# Replacements in a nanobody against NDUFAF3

The target is NADH dehydrogenase [ubiquinone] 1 alpha subcomplex assembly factor 3.

Target sequence: MDMLGQTPAPSTSVDICSSDGFKLNSGVSIYDGNGVLLVGGEAFAWQPWGPELRLVNAKGQWEVSEEAFAVLDLLWPRPDLLILGLGPEMRPLSPAMRRYLGSLGLRVEVLDTRNAASQFNMLATERGVDEVAAALIPIGWREGIGANYD

Starting nanobody, numbered sequentially along the chain: QVQLVESGGGMVQPGGSLRLSCAASGFTFSDAVMSWVRRAPGKGPEWVSTISGDGDTISYADSVKGRFTISRDNAKNTLYLQMNSLKPEDTALYYCTALERLEKGEGHLGQLYWGQGTQVTVSS

Here is the predicted structure of the unmutated complex.
């Protein structure tokens, strides 16, 4: 009996963090300034910043629309750890953002994107893609400008 | 251009029923995983239900199991949510979402689309 119809979710890792995107082990190449969500072995284009290209509130805290994380609620099994890569440098999350992510049942690790990608690759290998997710901003991100320079 | 347009919301008394619809265009509907997500006043988004492209895999949040039924009609490009035994806690803006896999380089990249939402209010 051939059981090929029940292929496990592919392992996904970040091969390259570039200024305008990412290259993933799955063959996905992002070079348009978009971020990436890595959930359950799948990759999703991620644009948490809206049309004004802002990720940071007036207090210097990272804060985006809660809808930016909707994919984490739509998939099973839901991971219990989110590794959040904020671009070239880390900064604190707003209290509202941290409360929202906690309400999803998520523990959150906040890092710059290079370190976030490295930690995600390690943990996804050790635990499997069902237990850890990543949300990554390109390392070239500049507030108000984006990561896709002409 | 992707469009998701919800309808069927309104005001009902507790114990009542409503049927939400979501008309979809601009993508291959039968390939997309469809979901309902709701946002109650002052709260973040809450997942309600998901249905696979072929309709064979369905899941519900515990808070709505046994009361809500998700379905789809791939010939009409329409997603439905039948809501029975409605409670005040079900009061929310209900969004239709679509998750599509797009080819990107040598692999596939997911893309999530949102509707504008339809208001459901359960009040005596």
């Amino acid at each position: 009996m051939d059981m090929l119809g029940q292929t496990p979710a592919p392992s996904t890792s970040v091969d390259i963090c570039s200024s305008d995107g990412f290259k993933l082990n799955s063959g996905v190449s992002i070079y348009d300034g978009n971020g990436v969500l890595l959930v359950g072995g799948e990759a999703f284009a991620w644009q948490p910043w809206g049309p004004e290209l802002r990720l940071v509130n007036a207090k210097g805290q990272w804060e985006v629309s809660e809808e930016a994380f909707a994919v984490l609620d739509l998939l099973w099994p839901r991971p219990d750890l989110l590794i959040l890569g904020l671009g070239p440098e880390m900064r604190p999350l707003s209290p509202a953002m941290r409360r929202y992510l906690g309400s999803l049942g998520l523990r959150v690790e906040v890092l710059d994107t290079r370190n976030a990608a490295s930690q995600f690759n390690m943990l996804a290998t050790e635990r499997g893609v069902d237990e850890v997710a990543a949300a990554l901003i390109p390392i070239g991100w500049r507030e108000g400008i984006g990561a896709n320079y002409d | 251009q992707v469009q998701l347009v919800e309808s069927g919301g309104g005001m009902v008394q507790p114990g009542g029923s409503l049927r939400l619809s979501c008309a979809a265009s601009g993508f291959t509907f039968s390939d997309a995983v469809m979901s309902w997500v709701r946002r109650a006043p002052g709260k973040g988004p809450e997942w309600v239900s998901t249905i696979s492209g072929d309709g064979d895999t369905i899941s519900y949040a515990d808070s709505v199991k046994g009361r809500f039924t998700i379905s789809r009609d791939n010939a009409k490009n329409t997603l439905y949510l039948q809501m029975n035994s409605l409670k005040p806690e079900d009061t929310a803006l209900y969004y239709c979402t679509a998750l599509e896999r797009l080819e990107k380089g040598e692999g596939h990249l997911g893309q999530l689309y949102w509707g504008q939402g339809t208001q459901v209010t359960v009040s005596s």

All structures and binding outcomes here are computed, not measured, and may be mistaken.

## Trial 1: R101K and K104W

In the binder's CDR3, Arg101 forms a salt bridge with target Glu42, and Lys104 grazes target Gly27, Val28 and Ser29. With lysine and tryptophan in their places, predicted binding is weaker. No reliable pose emerges, so a disturbed salt bridge is only a possible cause.

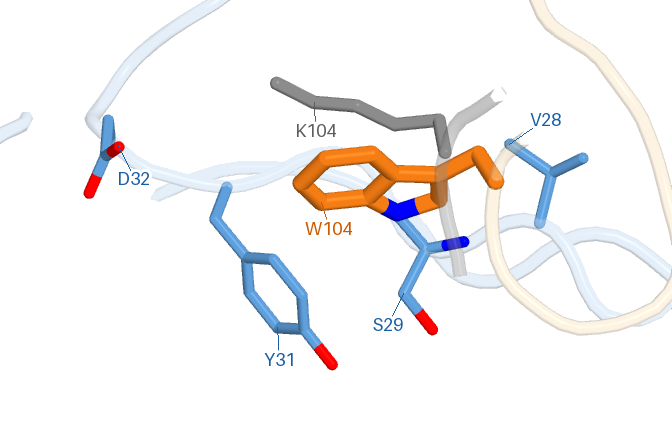
K104W near target Val28, Ser29, Tyr31 and Asp32, with the old side chain gray, the new one orange and target residues blue. These views use one predicted model apiece and draw its polar contacts as dashes; the description keeps to bonds found in a majority of the models.

## Trial 2: E106L and G107H

CDR3 residues Glu106 and Gly107 lightly touch target Ser26 and Gly27, with Gly107 also reaching Val28. The replacements make predicted binding much weaker. The variant cannot be placed with confidence; perhaps this turn accommodates leucine or histidine poorly.

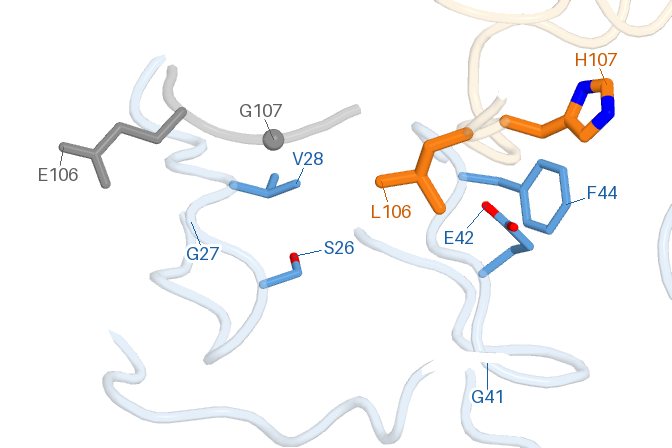
E106L and G107H laid onto the earlier pose, near target Ser26, Gly27 and Val28.

## Trial 3: T97Q and L112T

At the ends of CDR3, Thr97 brushes target Leu74, and Leu112 rests against target Val71 and Leu74. Predicted binding is far weaker, and the pose is uncertain. Small, polar threonine may cover this hydrophobic patch poorly, though Gln97 could also contribute.

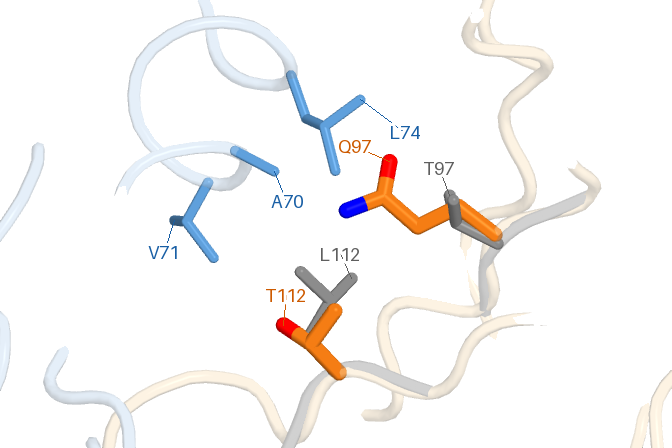
T97Q and L112T laid onto the earlier pose, beside target Ala70, Val71 and Leu74.

## Trial 4: G107E and G110P

Binder Gly107 skims target residues 26 to 28, while Gly110, also in CDR3, makes backbone hydrogen bonds with target Ala43 and Ala45. This pair gives much weaker predicted binding and no dependable pose. Proline lacks an amide hydrogen and could disrupt the backbone pairing, but its effect is not isolated.

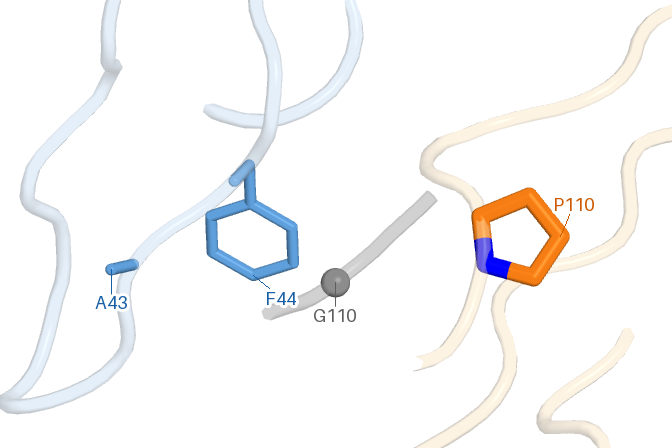
G110P laid onto the earlier pose, beside target Ala43 and Phe44.

## Trial 5: R101H and K104Y

Histidine replaces binder Arg101, the salt-bridge partner of target Glu42, and tyrosine replaces Lys104, which grazes target residues 27 to 29. Predicted binding is stronger, and this variant becomes the working design.

His101 contacts target Pro8 and hydrogen-bonds to Glu42. Tyr104 lies against target Ser29 and Ile30 and hydrogen-bonds to Asp32. The pose shifts, giving binder Gly107 a backbone bond to target Gly27 and bringing Leu112 against target Leu75. Rings that both pack and hydrogen-bond may suit these partly acidic sites, although trial 1 suggests that not every ring at 104 is enough.

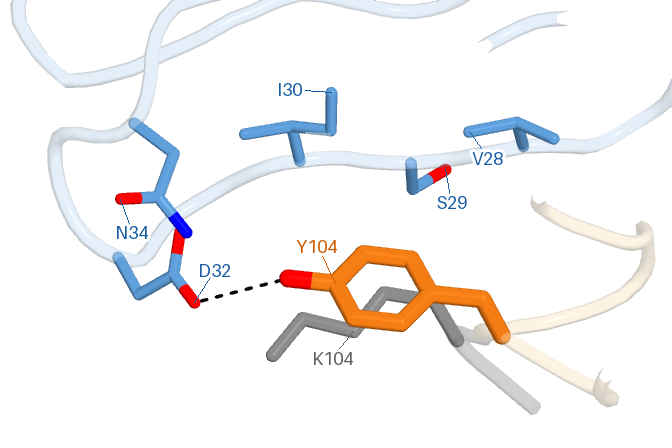
K104Y with target Ser29, Ile30 and Asp32.

## Trial 6: D31W and D54Y

Neither Asp31 in CDR1 nor Asp54 in CDR2 touches the target consistently. With aromatic residues at both, predicted binding is far weaker. There is no trustworthy pose, and the contacts do not explain the loss.

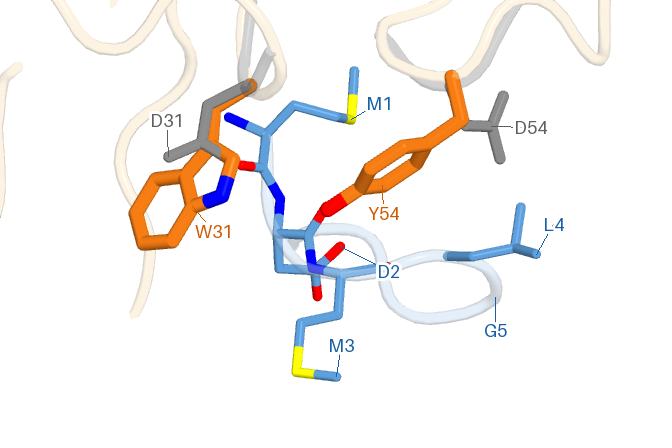
D31W and D54Y laid onto the earlier pose, with target Met1 through Gly5.

## Trial 7: A32R and L112I

Ala32 in CDR1 has no lasting target contact, whereas binder Leu112 meets target Val71, Leu74 and Leu75. The result is weaker predicted binding.

Arg32 finds no steady partner. Ile112 keeps target Val71 and Leu74 but trades Leu75 for Phe44, and the pose shifts, rearranging framework contacts. Isoleucine's branching near the backbone may fit less well, or arginine may disturb CDR1.

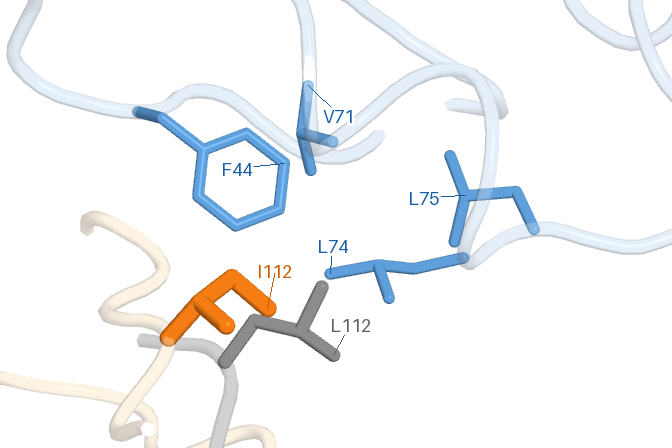
L112I among target Phe44, Val71, Leu74 and Leu75.

## Trial 8: D54Y and L112M

Binder Asp54 lacks a steady partner, and Leu112 sits on target Val71, Leu74 and Leu75. Predicted binding is essentially unchanged, so neither replacement is kept.

Tyr54 remains unengaged, while Met112 keeps leucine's contacts and adds target Phe44. A flexible hydrophobic chain seems acceptable here. The tolerance of Tyr54 also points toward D31W as the problem in trial 6.

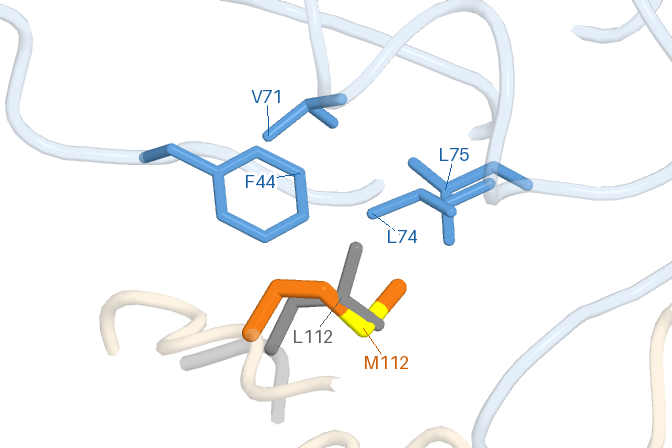
L112M among target Phe44, Val71, Leu74 and Leu75.

## Trial 9: G107R and G110A

Binder Gly107 and Gly110 form backbone hydrogen bonds with target Gly27 and Ala43, respectively. Giving both side chains leaves predicted binding much weaker, with no reliable placement. The loop may lose a shape needed for those bonds, but which replacement matters is unresolved.

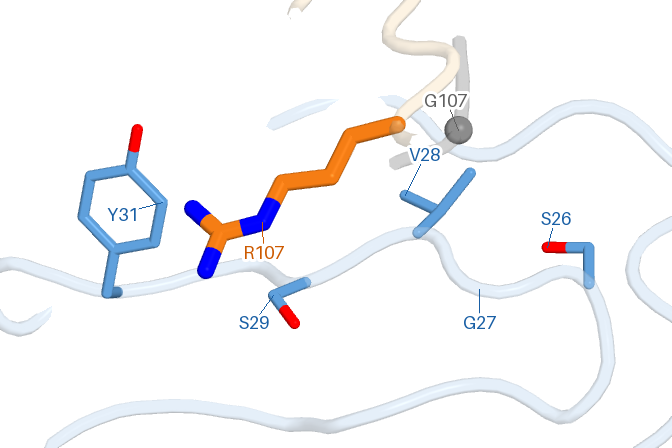
G107R near target Ser26 through Ser29 and Tyr31.

## Trial 10: H108R and G110W

In CDR3, His108 leans on target Pro8, and Gly110 bonds to the backbone of target Ala43. Predicted binding becomes stronger, and both replacements enter the working design.

Arg108 forms a salt bridge with target Glu42. Trp110 covers target Leu4, Glu42 and Phe44, hydrogen-bonds to Glu42, and pairs with the backbones of Ala43 and Ala45. In the shifted pose, framework Arg39 gains salt bridges to target Glu66 and Glu67. Charge pairing and added burial may both help, and position 110 evidently need not be glycine.

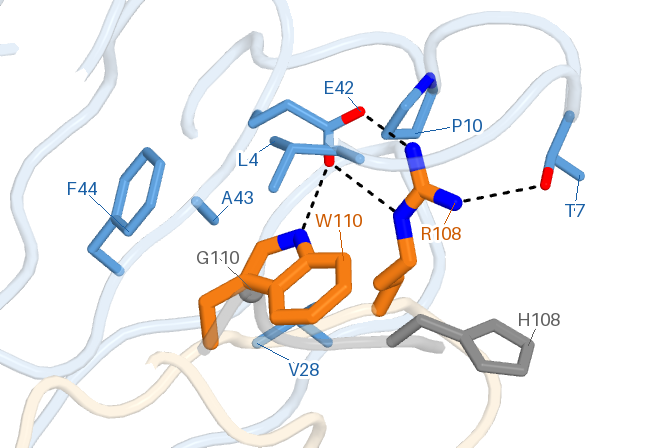
H108R and G110W with target Leu4, Glu42, Ala43 and Phe44.

## Trial 11: S35N and G107D

Ser35 in CDR1 just reaches target Leu74, and binder Gly107 bonds to the backbone of target Gly27. Predicted binding stays about level, and the working design stands.

Asn35 contacts target Leu74 and Asp107 meets target Val28, but binder Tyr104 loses its hold on target Ser29 and Ile30. These gains and losses may cancel.

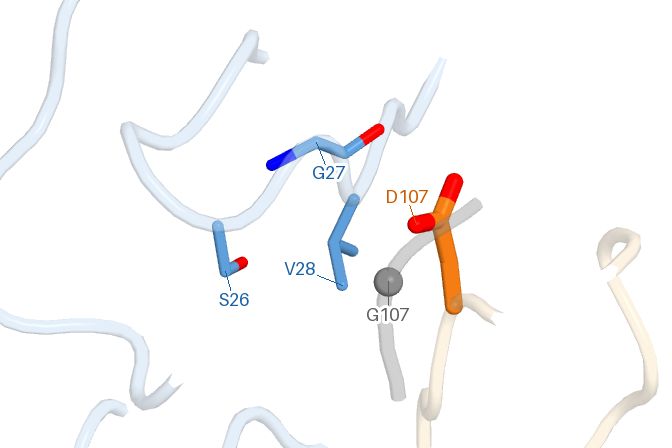
G107D beside target Ser26, Gly27 and Val28.

## Trial 12: T57I and L109W

Thr57 in CDR2 grazes target Asp2, while Leu109 in CDR3 nestles among target Val28, Ile30, Ala43, Phe44 and Ala45. The pair yields stronger predicted binding and is carried forward.

Ile57 lies along target Met1, Asp2 and Met3, and Trp109 retains leucine's partners except Phe44. Binder Thr50 gains a hydrogen bond to the backbone of target Leu74, and Leu99 reaches target Leu75, although Tyr104 loses its bonds to target Ser29 and Asp32. More nonpolar burial at either replaced position could outweigh that loss.

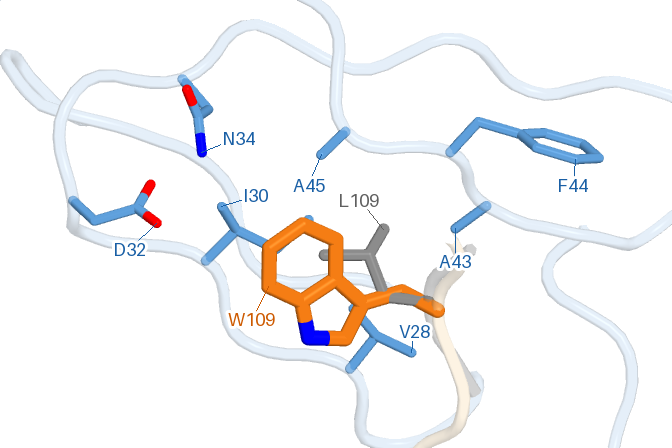
L109W with target Val28, Ile30 and Ala43 through Ala45.

## Trial 13: V33L and W110Y

Val33 in CDR1 touches target Met3 and Leu4. Binder Trp110 covers target Leu4 and Phe44 and hydrogen-bonds to Glu42. After the replacements, predicted binding is far weaker.

Leu33 adds target Leu75. Tyr110 keeps the packing partners and backbone bonds but lacks the Glu42 hydrogen bond, and binder Thr50, Ile57 and Leu99 each lose contact with a target partner. The smaller ring or the bulkier Leu33 may unsettle the wider interface.

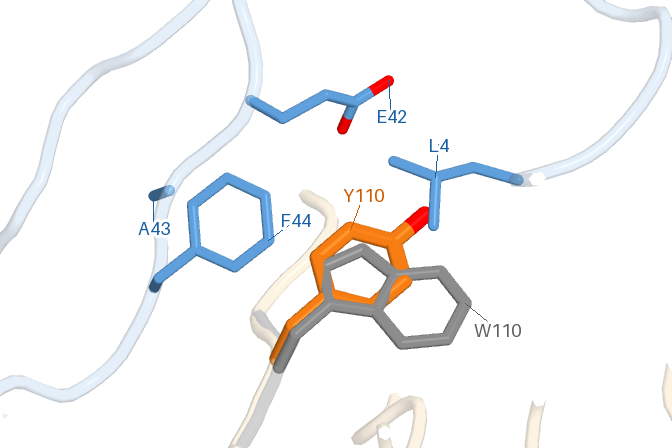
W110Y with target Leu4, Glu42, Ala43 and Phe44.

## Trial 14: E106Q and G107M

Binder Glu106 and Gly107 now only skim the target around Ser26 and Gly27. Much weaker predicted binding follows, without a credible pose. Histidine, glutamate, arginine and methionine at 107 all accompany large losses, while the shorter aspartate is tolerated. This suggests limited room, though none is tested alone.

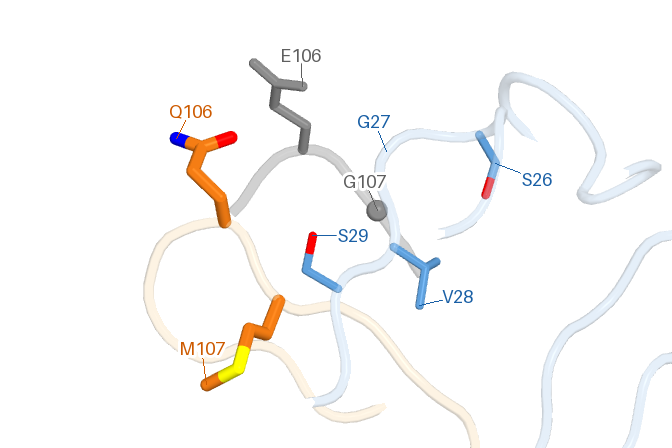
E106Q and G107M laid onto the earlier pose, near target Ser26 through Ser29.

## Trial 15: T50G and I51M

In CDR2, Thr50 contacts target Met3 and bonds to the backbone of target Leu74, while Ile51 brushes Met3. Predicted binding comes out far weaker.

Both new residues hardly reach Met3, and framework Pro45 loses target Glu66 and Glu67. Removing threonine's hydroxyl and packing surface is a plausible cause, although Met51 may also alter the loop.

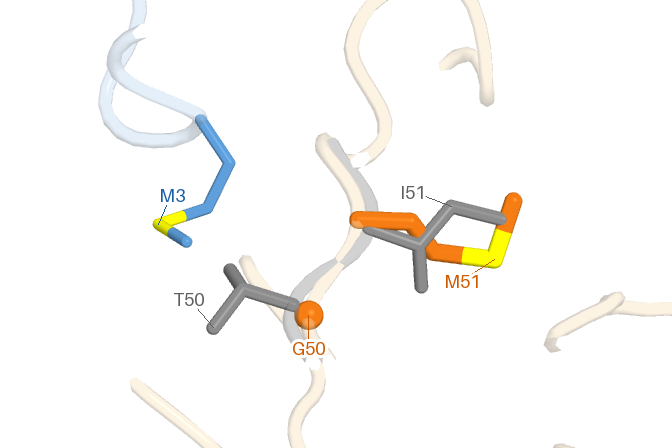
T50G and I51M near target Met3, with the old binder laid onto the new pose.

## Trial 16: E106M and R108S

Binder Glu106 grazes target Ser26 and Gly27. Arg108 pairs with target Glu42, rests on Pro8, and hydrogen-bonds to Thr7 and the Gln6 backbone. With methionine and serine, predicted binding is weaker.

Both make only glancing contacts. Short, neutral serine probably cannot link the target's N-terminal segment to Glu42 as arginine does.

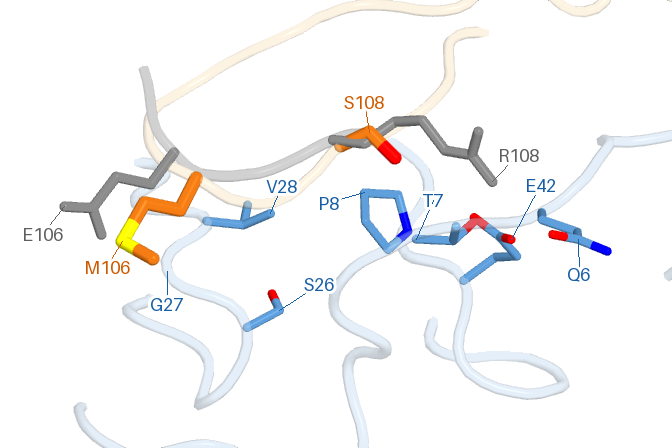
E106M and R108S with target Gln6, Thr7, Pro8, Ser26 and Glu42.

## Trial 17: W109L and W110Y

Binder Trp109 sits against target Val28, Ile30, Ala43 and Ala45, while Trp110 engages target Leu4, Glu42 and Phe44. Replacing both makes predicted binding much weaker.

Leu109 regains target Phe44, Tyr110 hydrogen-bonds to target Gln6 instead of Glu42, and binder Val33 loses target Met3 and Leu4. Smaller side chains may fill these sites less completely. The parallel with trial 13 casts suspicion on W110Y without isolating it.

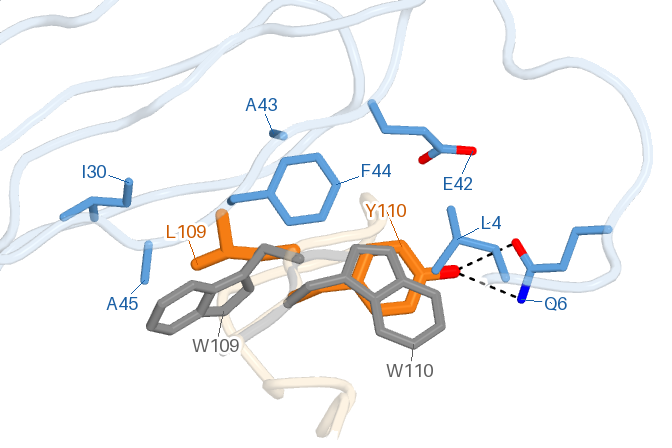
W109L and W110Y with target Leu4, Gln6, Ile30, Glu42 and Phe44.

## Trial 18: Y104H and W110V

Binder Tyr104 rests on target Ser29, and Trp110 spans target Leu4 and Phe44 while bonding to Glu42. Predicted binding is far weaker, and the pose is unresolved. Valine offers neither tryptophan's broad face nor its side-chain hydrogen bond, which may explain part of the loss.

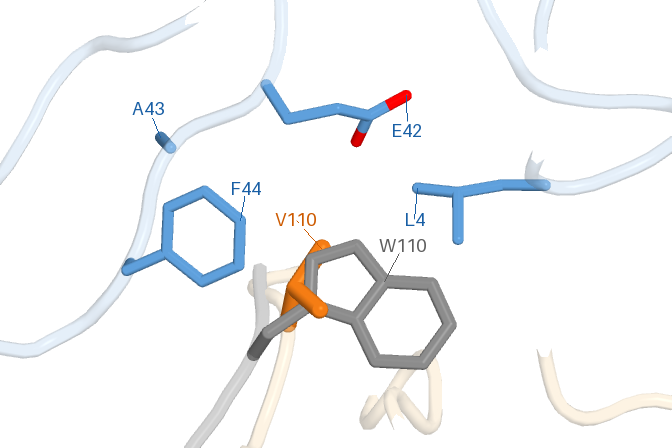
W110V beside target Leu4, Glu42, Ala43 and Phe44.

## The final design and what the predictions favor

The best design comes from trial 12 and carries T57I, R101H, K104Y, H108R, L109W and G110W. Its predicted binding is much stronger than that of the starting nanobody, and its interface is modelled with confidence.

Final sequence: QVQLVESGGGMVQPGGSLRLSCAASGFTFSDAVMSWVRRAPGKGPEWVSTISGDGDIISYADSVKGRFTISRDNAKNTLYLQMNSLKPEDTALYYCTALEHLEYGEGRWWQLYWGQGTQVTVSS

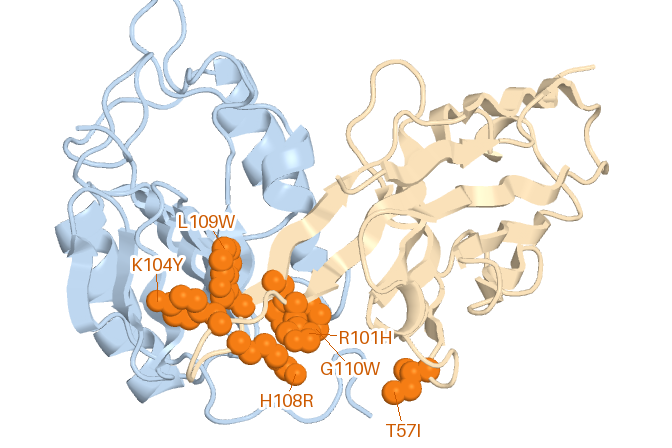
The final complex, with the target pale blue, the binder pale orange and side chains that differ from the start as orange spheres.

The predictions favor a CDR3 that pairs its backbone with target Ala43 and Ala45 and surrounds that strand with large side chains. Binder Trp109 covers target Val28 and Ile30, Trp110 covers target Leu4 and Phe44, and the long, positive Arg108 meets target Glu42. Binder His101 and Tyr104 are favored as a pair.

Around this core, the favored binder has leucine or methionine at 112 against target Val71 and Leu74, hydrophobic Val33 and Ile57 along the target's N-terminus, a hydroxyl at 50 for the backbone of target Leu74, and Arg39 opposite target Glu66 and Glu67.

The predictions disfavor long or bulky side chains at binder 107, smaller substitutes for Trp110, serine at 108, β-branched residues at 112, glycine at 50 and probably tryptophan at 31. Because every trial changes two residues, these single-position preferences remain inferences.